The surface this binder covers on RecX, a regulatory protein from Micrococcales, is formed by helices and the short loops beside them. It has a patch of leucines and small residues, bordered by arginines and glutamates. The binder is a helical minibinder of 65 residues that faces the target with its first and third helices. Every structure and outcome described here comes from computation, and no affinity has been measured.

Target sequence: MSPGQARARRGKTFGARGADHPSGDGADDARPDEDPQAENVLAEDPQLQEERAREYLLRSLGAAARTRHQLSQGLARRNVDPELAERLLDRFTEVGLIDDAELARTLVRTRVAERHLSRRALAVELRRKGIADDDARAALERIDDDLQEETARAFVASRIRRASSLDPVTRSRRLVGALARKGYSAEVATRVVREALAADAAARDEDDFRS

Starting binder sequence: MTRRERLEAMYRAFRRMLGELDEELSDEGIAALRRNGYTSDDIEELHAKRKRVKRAIRVLEEELA

Structure prediction before any mutation:
């Protein structure tokens, strides 16, 4: 860990990676141009426009992984000619700097592991990032029904003791609602919560017997 | 700054970043990351970043040739 890396941050309990937040999307627009007049010249001079657009793409992709769609939007905001933008994006895809299929697979893996998102919620997020349907479908194929239920159960297990003093109906409603916000169907959410509460009750009876 | 000077500065920055990532992803570096609470997914994200930085360096080398 170099001194310039903002120190070796302690663990990820803080969510400090920022990968769970859209803050990474804002970074591609935070790069200052040296001169506002230089942007106007880019819009008028095709060769200078291409040079500055390529530099923008390199800087953006060095800082964070970006979808092709995100970069296309960035180029459009900079008034880059659409045909030039498509040629640059094609070239960067060709050399592997833009890889929507790989980014989709990474997003699916991390969102399941860290945020317990359902397949449905992940499909929405991938579409919002502009990932093509074929890449999104391929990334989501690893999430079968068993993995979805396992992920939902893991989420509920992590939350089940937070409201142990509440009446059973209120506990159930809150846990089902939390799963619904992760994009799980009412059927899955209700079944998973019912099963988790029954298991929790059995575990409490065991602890009481031992005390 | 000229275009070449901007590209050279960017190249140096990515080379420094690659060196730091190589150190973090060494056997000793990974052990330290795990002691500080980094998950396997965190470490895979660092590997993905290293790969992306290497590709950016290659593009810059072509531009500067």
């Amino acid at each position: 860990m170099s001194p310039g890396q903002a120190r070796a941050r302690r663990g990820k309990t803080f969510g400090a990676r920022g990968a769970d937040h859209p803050s990474g999307d804002g970074a591609d627009d935070a790069r200052p141009d040296e001169d506002p007049q230089a942007e106007n010249v880019l819009a008028e001079d095709p060769q200078l426009q291409e040079e500055r657009a390529r530099e923008y793409l390199l800087r953006s992709l060095g800082a964070a992984a970006r979808t092709r769609h995100q970069l296309s939007q960035g180029l459009a905001r900079r008034n880059v000619d659409p045909e030039l933008a498509e040629r640059l994006l094609d070239r960067f895809t060709e050399v592997g700097l833009i890889d929507d299929a790989e980014l989709a697979r990474t997003l699916v893996r991390t969102r399941v592991a860290e945020r317990h998102l359902s397949r449905r919620a992940l499909a929405v997020e991938l579409r919002r990032k502009g990932i093509a349907d074929d890449d999104a479908r391929a990334a989501l194929e690893r999430i079968d029904d068993d993995l979805q239920e396992e992920t939902a159960r893991a989420f509920v297990a992590s939350r089940i003791r937070r409201a142990s003093s509440l009446d059973p109906v209120t506990r159930s409603r809150r846990l089902v609602g939390a799963l619904a916000r992760k994009g799980y169907s009412a059927e899955v959410a209700t079944r998973v919560v019912r099963e988790a509460l029954a298991a929790d009750a059995a575990a409490r009876d065991e602890d009481d017997f031992r005390s | 700054m000229t275009r070449r000077e901007r590209l050279e500065a960017m190249y140096r920055a990515f080379r420094r970043m690659l060196g730091e990532l190589d150190e973090e992803l060494s056997d000793e570096g990974i052990a330290a990351l795990r002691r500080n609470g980094y998950t396997s997914d965190d470490i895979e994200e660092l590997h993905a970043k290293r790969k992306r930085v290497k590709r950016a360096i290659r593009v810059l080398e072509e531009e500067l040739a």

In the starting model, the binder's first helix runs along target residues E51 to G62. Its third helix also reaches that stretch, along with the loops at target A64–A65 and G96–L97 and the helix bearing target R109. Each variant is made from the running best, initially the starting design, and compared with it. Substitutions always refer to the binder.

My guess from the modelling is that R6Q greatly weakens binding. Binder R6, in the first helix, forms a salt bridge with target E55 and lies against target R52, despite their like charges. Glutamine removes that repulsion but also gives up the salt bridge, and the variant cannot be placed reliably on the target. The attraction to E55 probably matters more than the repulsion from R52, and the starting design stays.

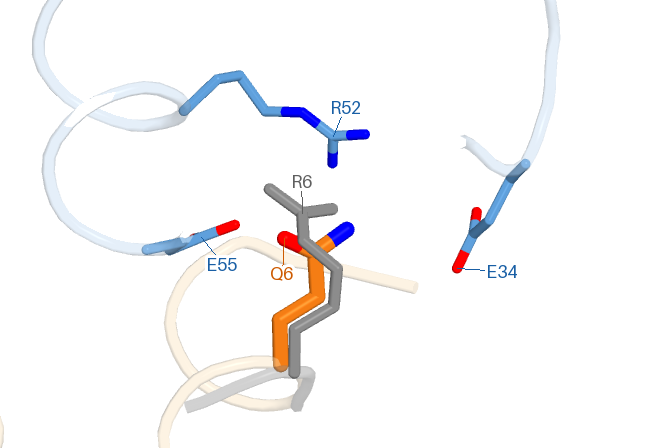
R6Q laid onto the earlier design's pose near target E34, R52 and E55, with the old side chain gray, the new one orange and target residues blue. In every panel, a dashed line is a polar contact in that particular model; the discussion ignores those that don't recur across predictions.

Bottom line on R3Y: much improved predicted binding. Binder R3, near the start of the first helix, has a salt bridge with target E51 but sits close to the positive charge of target R54. Tyrosine keeps contact with E51 and forms a hydrogen bond to R54, so a neutral ring may suit this spot of mixed charge better. The binder also shifts, with its R6 taking over from its L7 in resting against target E55. This variant becomes the running best.

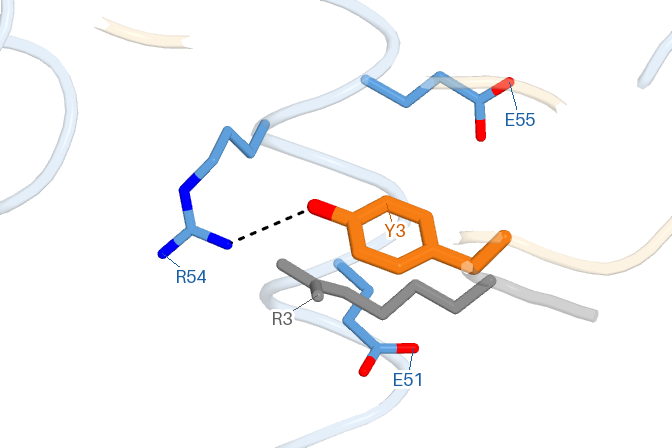
R3Y beside target E51, R54 and E55.

For the R6Y variant, predicted affinity relative to the running best falls sharply. Binder R6 now both rests against target E55 and pairs with its charge. Tyrosine offers bulk and a hydroxyl but no positive charge, and no dependable bound arrangement emerges. Two quite different neutral residues have fared alike here, which suggests that the charge is important. Arginine is kept.

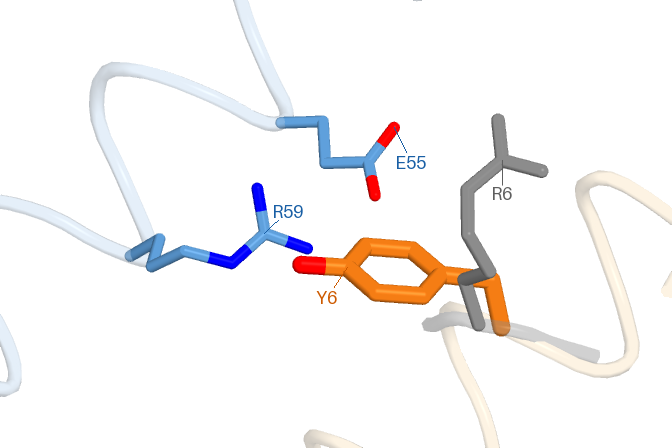
R6Y laid onto the earlier design's pose, with target E55 and R59.

Computed against the running best, E24Q/E45N/R55L comes out positive for binding. Binder R55, in the third helix, hydrogen-bonds to the backbone of target G96. Leucine gives up that bond and nestles against both G96 and L97, a plausible fit for a nonpolar side chain. Position 24 has no lasting target contact before or after, while position 45 goes from grazing target T110 to grazing T106 as well.

The gain comes despite the loss of the hydrogen bond from binder Y3 to target R54, and of the salt bridges from binder D41 to target R109 and binder K51 to target E102. Leucine is a tempting explanation, but the substitutions cannot be credited separately. All three are carried forward.

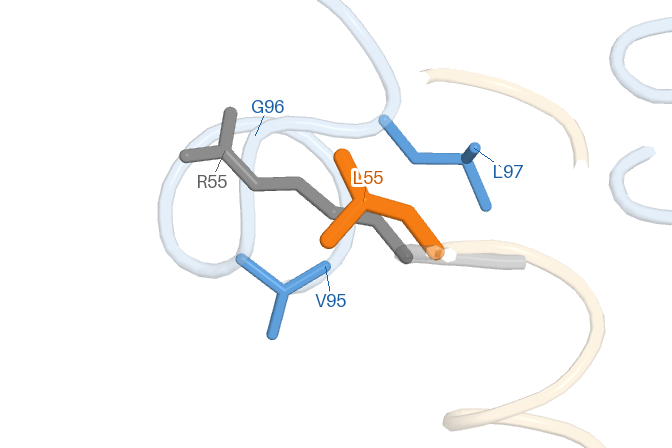
R55L beside target V95, G96 and L97.

Taken as a set, L7R/L55F/E62Q appears in the model to strongly disfavor binding. In the running best, binder L7 lies against target E55, binder L55 covers the G96–L97 loop, and binder E62 only brushes target R91. The variant has no trustworthy placement, so its new contacts cannot be read. Phenylalanine may be too bulky for the loop, or a second arginine may crowd binder R6. The set is dropped.

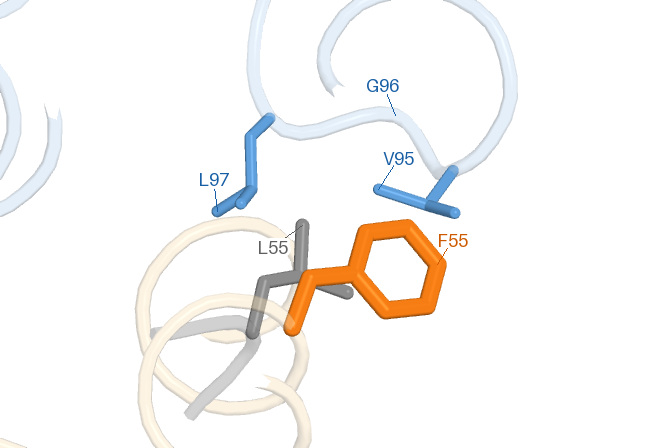
L55F beside target V95, G96 and L97.

I expect from the prediction that R52Q/A56K/E63Q weakens binding severely. All three positions face the target from the third helix. Binder R52 hydrogen-bonds to the backbone of target L61 and lies along A64 and A65, binder A56 touches target L97, and binder E63 pairs with target R54. The variant shortens the first, puts a charge against leucine at the second and neutralizes the third, and its position on the target becomes uncertain. Burying lysine is a plausible cost, though it is not tested alone. None is kept.

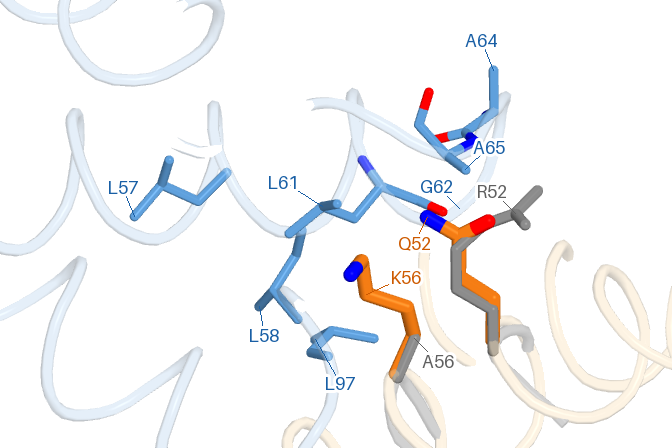
R52Q and A56K laid onto the earlier design's pose, with target L57, L58, L61, G62, A64, A65 and L97.

The bottom line for R6Q/N45L/L55E is far poorer predicted binding, and the set is discarded. The model finds no convincing way to seat this variant. R6Q again removes the partner of target E55 and, given its earlier result, might be enough to explain the drop. L55E also places an acid beside nonpolar target L97, while N45L alters a position that only skims target T106 and T110.

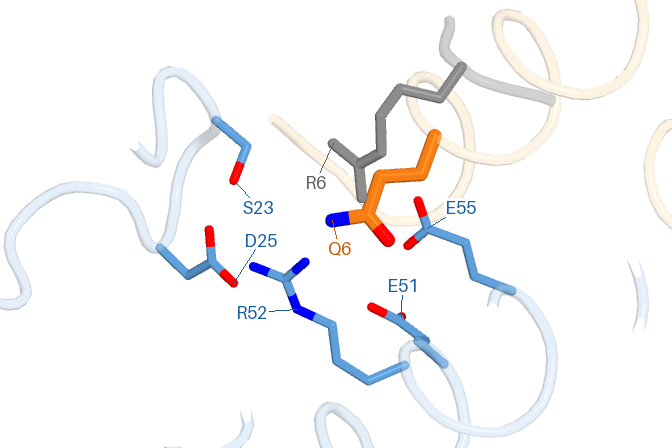
R6Q with target S23, D25, E51, R52 and E55.

With Y3L/F14Y/E63P, computed affinity falls far below that of the running best. Here the binder does settle, in a shifted position. Leucine at 3 touches target R52 and E55 as well as E51. Binder F14, in the first helix, had rested on target L58 and G62, and tyrosine now hydrogen-bonds to the backbone of both. Proline at 63 loses the contact and salt bridge with target R54.

Elsewhere, binder D41 regains its salt bridge with target R109 and the backbone of binder V59 bonds to target R54, but binder A56 leaves target L97. Proline may disturb the end of the third helix, or the ring at 3 may be missed. Added polar contacts evidently do not ensure a better prediction, and the running best stands.

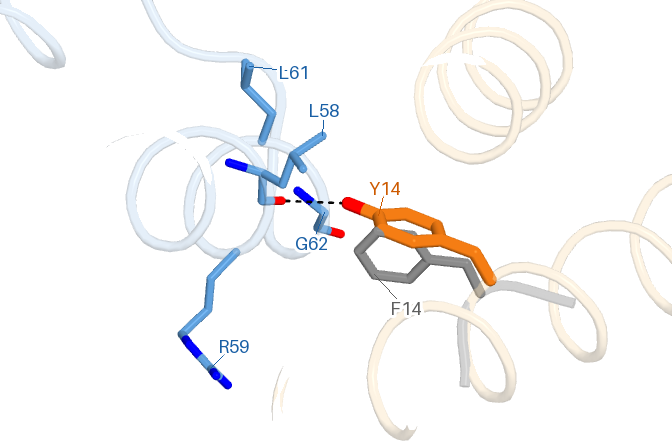
F14Y beside target L58, R59, L61 and G62.

Set against the running best, F14M computes as about flat for binding. Methionine keeps the contact with target G62 but loses the one phenylalanine had with L58. Meanwhile, binder D41 pairs with target R142, and binder N45 and A48 settle against target T106 and E102, respectively. These gains may offset the loss, or a flexible nonpolar chain may simply cover the glycine well enough. Phenylalanine stays.

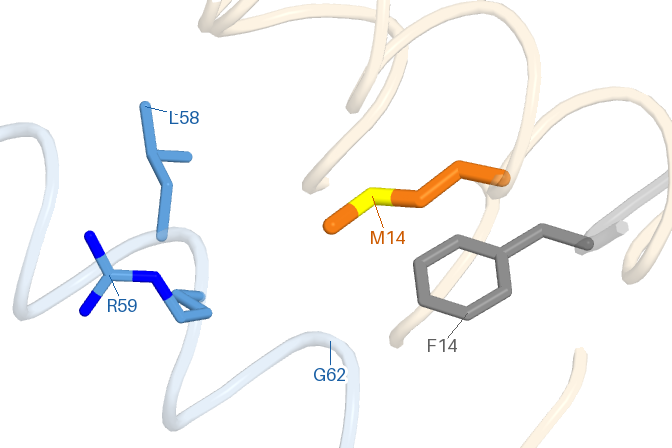
F14M beside target L58, R59 and G62.

Taken together, Y3F/L55R/E63K appears to be strongly unfavorable for predicted binding, and it is set aside. The variant removes the hydroxyl from the ring beside target E51, returns arginine to the G96–L97 loop, and puts a positive charge where binder E63 paired with target R54. No reliable complex results. Repulsion between lysine and R54 is a reasonable suspect, since earlier designs bind in the model with arginine at 55, but the effects are not separated.

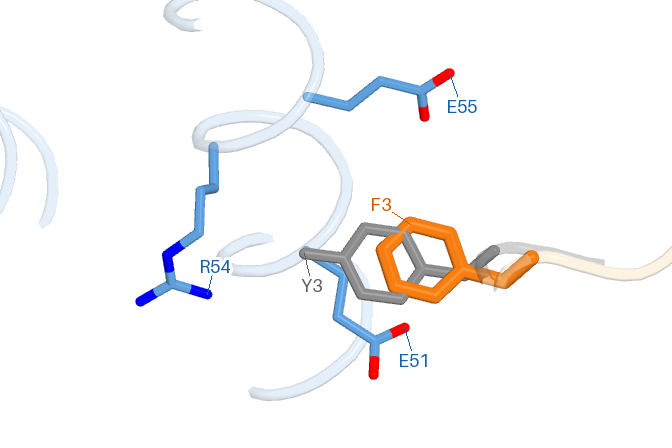
Y3F laid onto the earlier design's pose, with target E51, R54 and E55.

My reading of the model is that E44F/N45Y/E63Y leaves binding roughly unchanged. Phenylalanine at 44 trades a salt bridge with target R109 for contact with T106 and R109, and tyrosine at 45 merely grazes T106. Tyrosine at 63 gives up the salt bridge with target R54 but lies against R54 and L58. The binder shifts, and its D41 and K51 recover their salt bridges with target R109 and E102. Rings can lie along arginine side chains, which may help compensate for the lost charge pairs. With no clear gain, the set is not adopted.

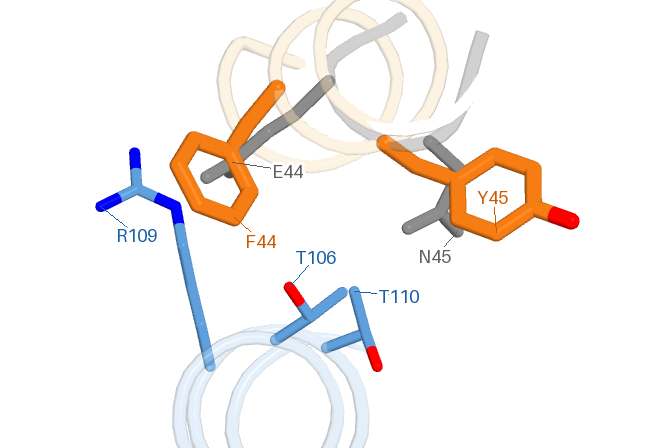
N45Y and E44F beside target T106, R109 and T110.

Bottom line on F14L/N45S/L55Y: much poorer computed binding. The variant shrinks the side chain covering target L58 and G62, shortens the lightly engaged residue at 45, and puts a ring against target G96 and L97. The model cannot settle on a bound position. Both variants with an aromatic residue at 55 have now dropped sharply, hinting at limited room, although each carries other substitutions. The running best is unchanged.

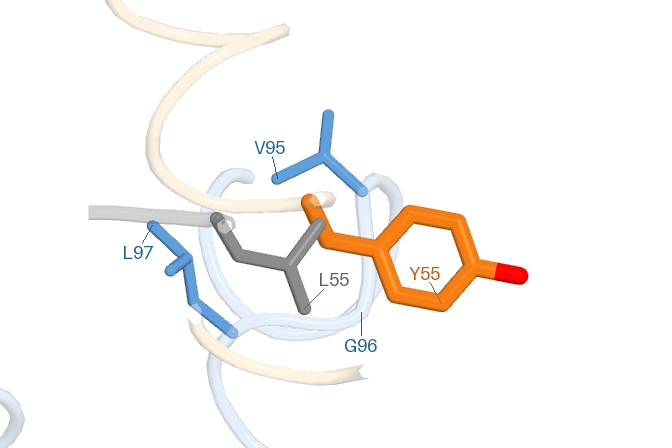
L55Y beside target V95, G96 and L97.

For F14Y/R52K/L55I, predicted affinity stays about level. Tyrosine at 14 again bonds to the backbone of target L58 and G62, so it is unlikely to be the sole cause of the earlier drop. Lysine at 52 abandons arginine's contacts with target L61, A64 and A65 and only brushes G96, L97 and D99. Isoleucine at 55 keeps G96 and L97 and adds target V95, while the binder shifts and its A48 meets target E102. Gains and losses may be cancelling, and nothing is carried forward.

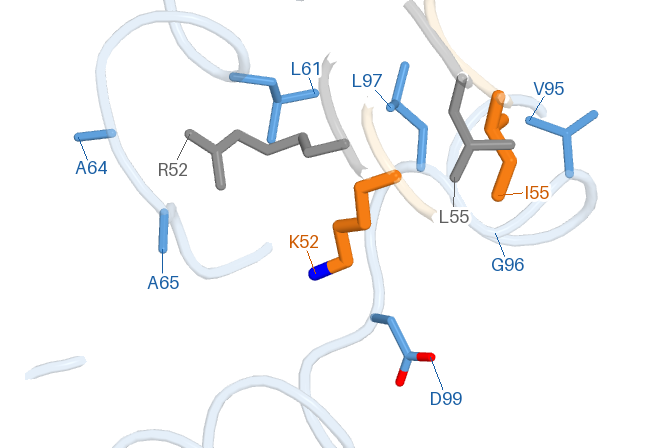
R52K and L55I with target L61, A64, A65, V95, G96, L97 and D99.

Computed against the running best, E63L is essentially flat for binding. Leucine still lies against target R54 but cannot form the salt bridge, and as the binder shifts, its A56 loses target L97. This single substitution suggests that the charge pair is dispensable when contact with the arginine is kept. Glutamate remains.

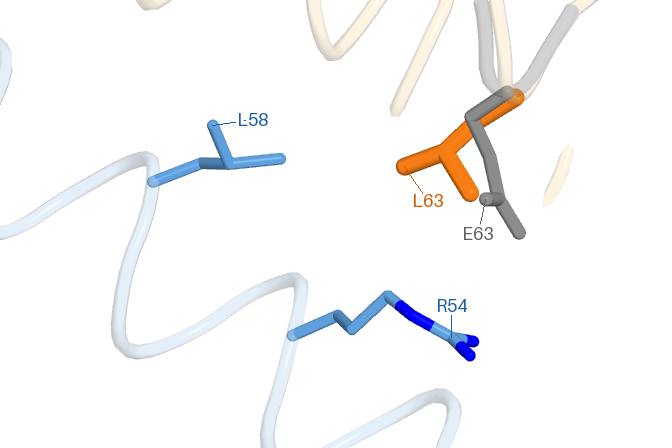
E63L beside target R54 and L58.

Taken on its own, E44D appears about neutral for predicted binding. Binder E44 rests against target R109 and forms a salt bridge with it. Aspartate, one carbon shorter, scarcely reaches R109 in the shifted complex. This salt bridge also seems to contribute little, and the substitution is not kept.

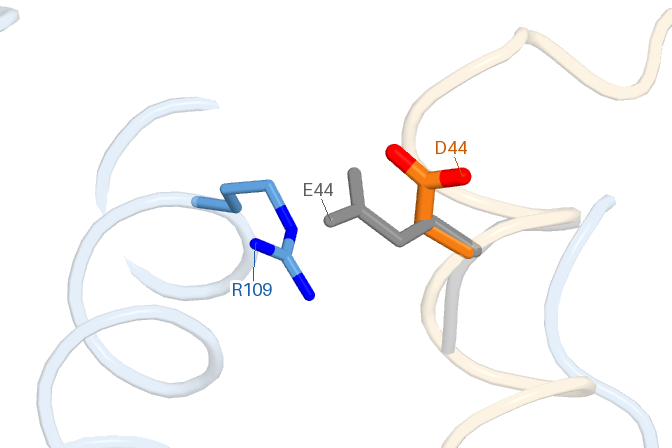
E44D and target R109, with the old binder laid onto the new pose.

My guess from the computation is that D41N/A48V/A56L strengthens binding. Binder D41 lies against target T110, near the like charge of E114. Asparagine removes that repulsion, and it hydrogen-bonds to target R109 and rests against it. Valine at 48 lightly touches target E102, T106 and R109, where alanine had no lasting contact. Leucine at 56 extends alanine's contact with target L97 to L58 and L61, apparently filling the space among these leucines.

Elsewhere, binder Y3 regains its hydrogen bond to target R54, binder K51 pairs with target E102, and binder V59 meets target L97. Fuller nonpolar contact and less repulsion could both contribute, but no substitution is isolated. All three are carried forward.

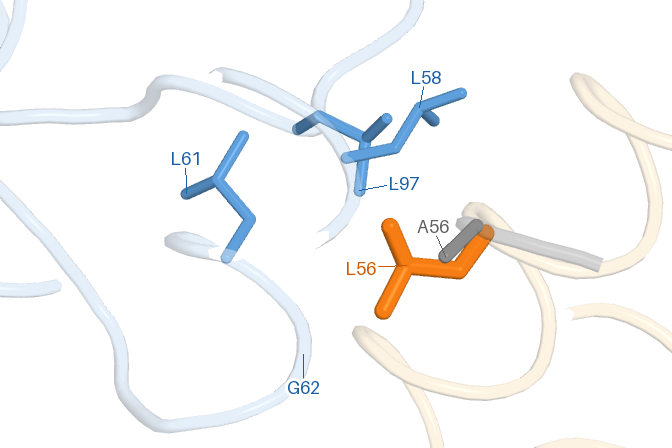
A56L among target L58, L61, G62 and L97.

This variant is the best overall. It carries R3Y/E24Q/D41N/E45N/A48V/R55L/A56L, has a confidently modelled interface, and is predicted to bind far better than the starting design.

Final binder sequence: MTYRERLEAMYRAFRRMLGELDEQLSDEGIAALRRNGYTSNDIENLHVKRKRVKLLIRVLEEELA

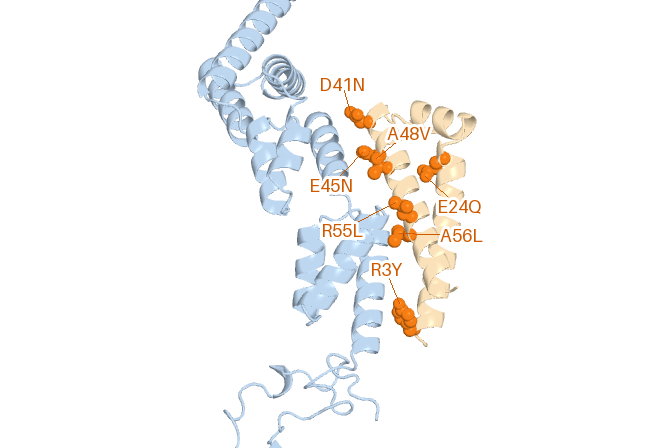
The final complex, with the target pale blue, the binder pale orange and the side chains that differ from the start as orange spheres.

The predictions favor a nonpolar center that covers target L58, L61, G62 and L97, supplied by binder M10, F14, L55, L56, V59 and L60. Position 55 appears to suit leucine or isoleucine, position 56 leucine, and position 14 phenylalanine, with methionine about as good. Around that center, the clearest preferences are arginine at binder position 6, paired with target E55, and tyrosine over arginine at 3, between target E51 and R54. The best design also keeps binder R52 against the backbone of target L61 and presents neutral asparagines at 41 and 45 to target R109. Binder positions 44 and 63 are more forgiving, and their salt bridges appear optional.

The predictions most clearly disfavor removing the charge at binder position 6. Rings or an acid at 55, lysine at 56, and proline or lysine at 63 are also best avoided, though that evidence comes only from variants with several substitutions.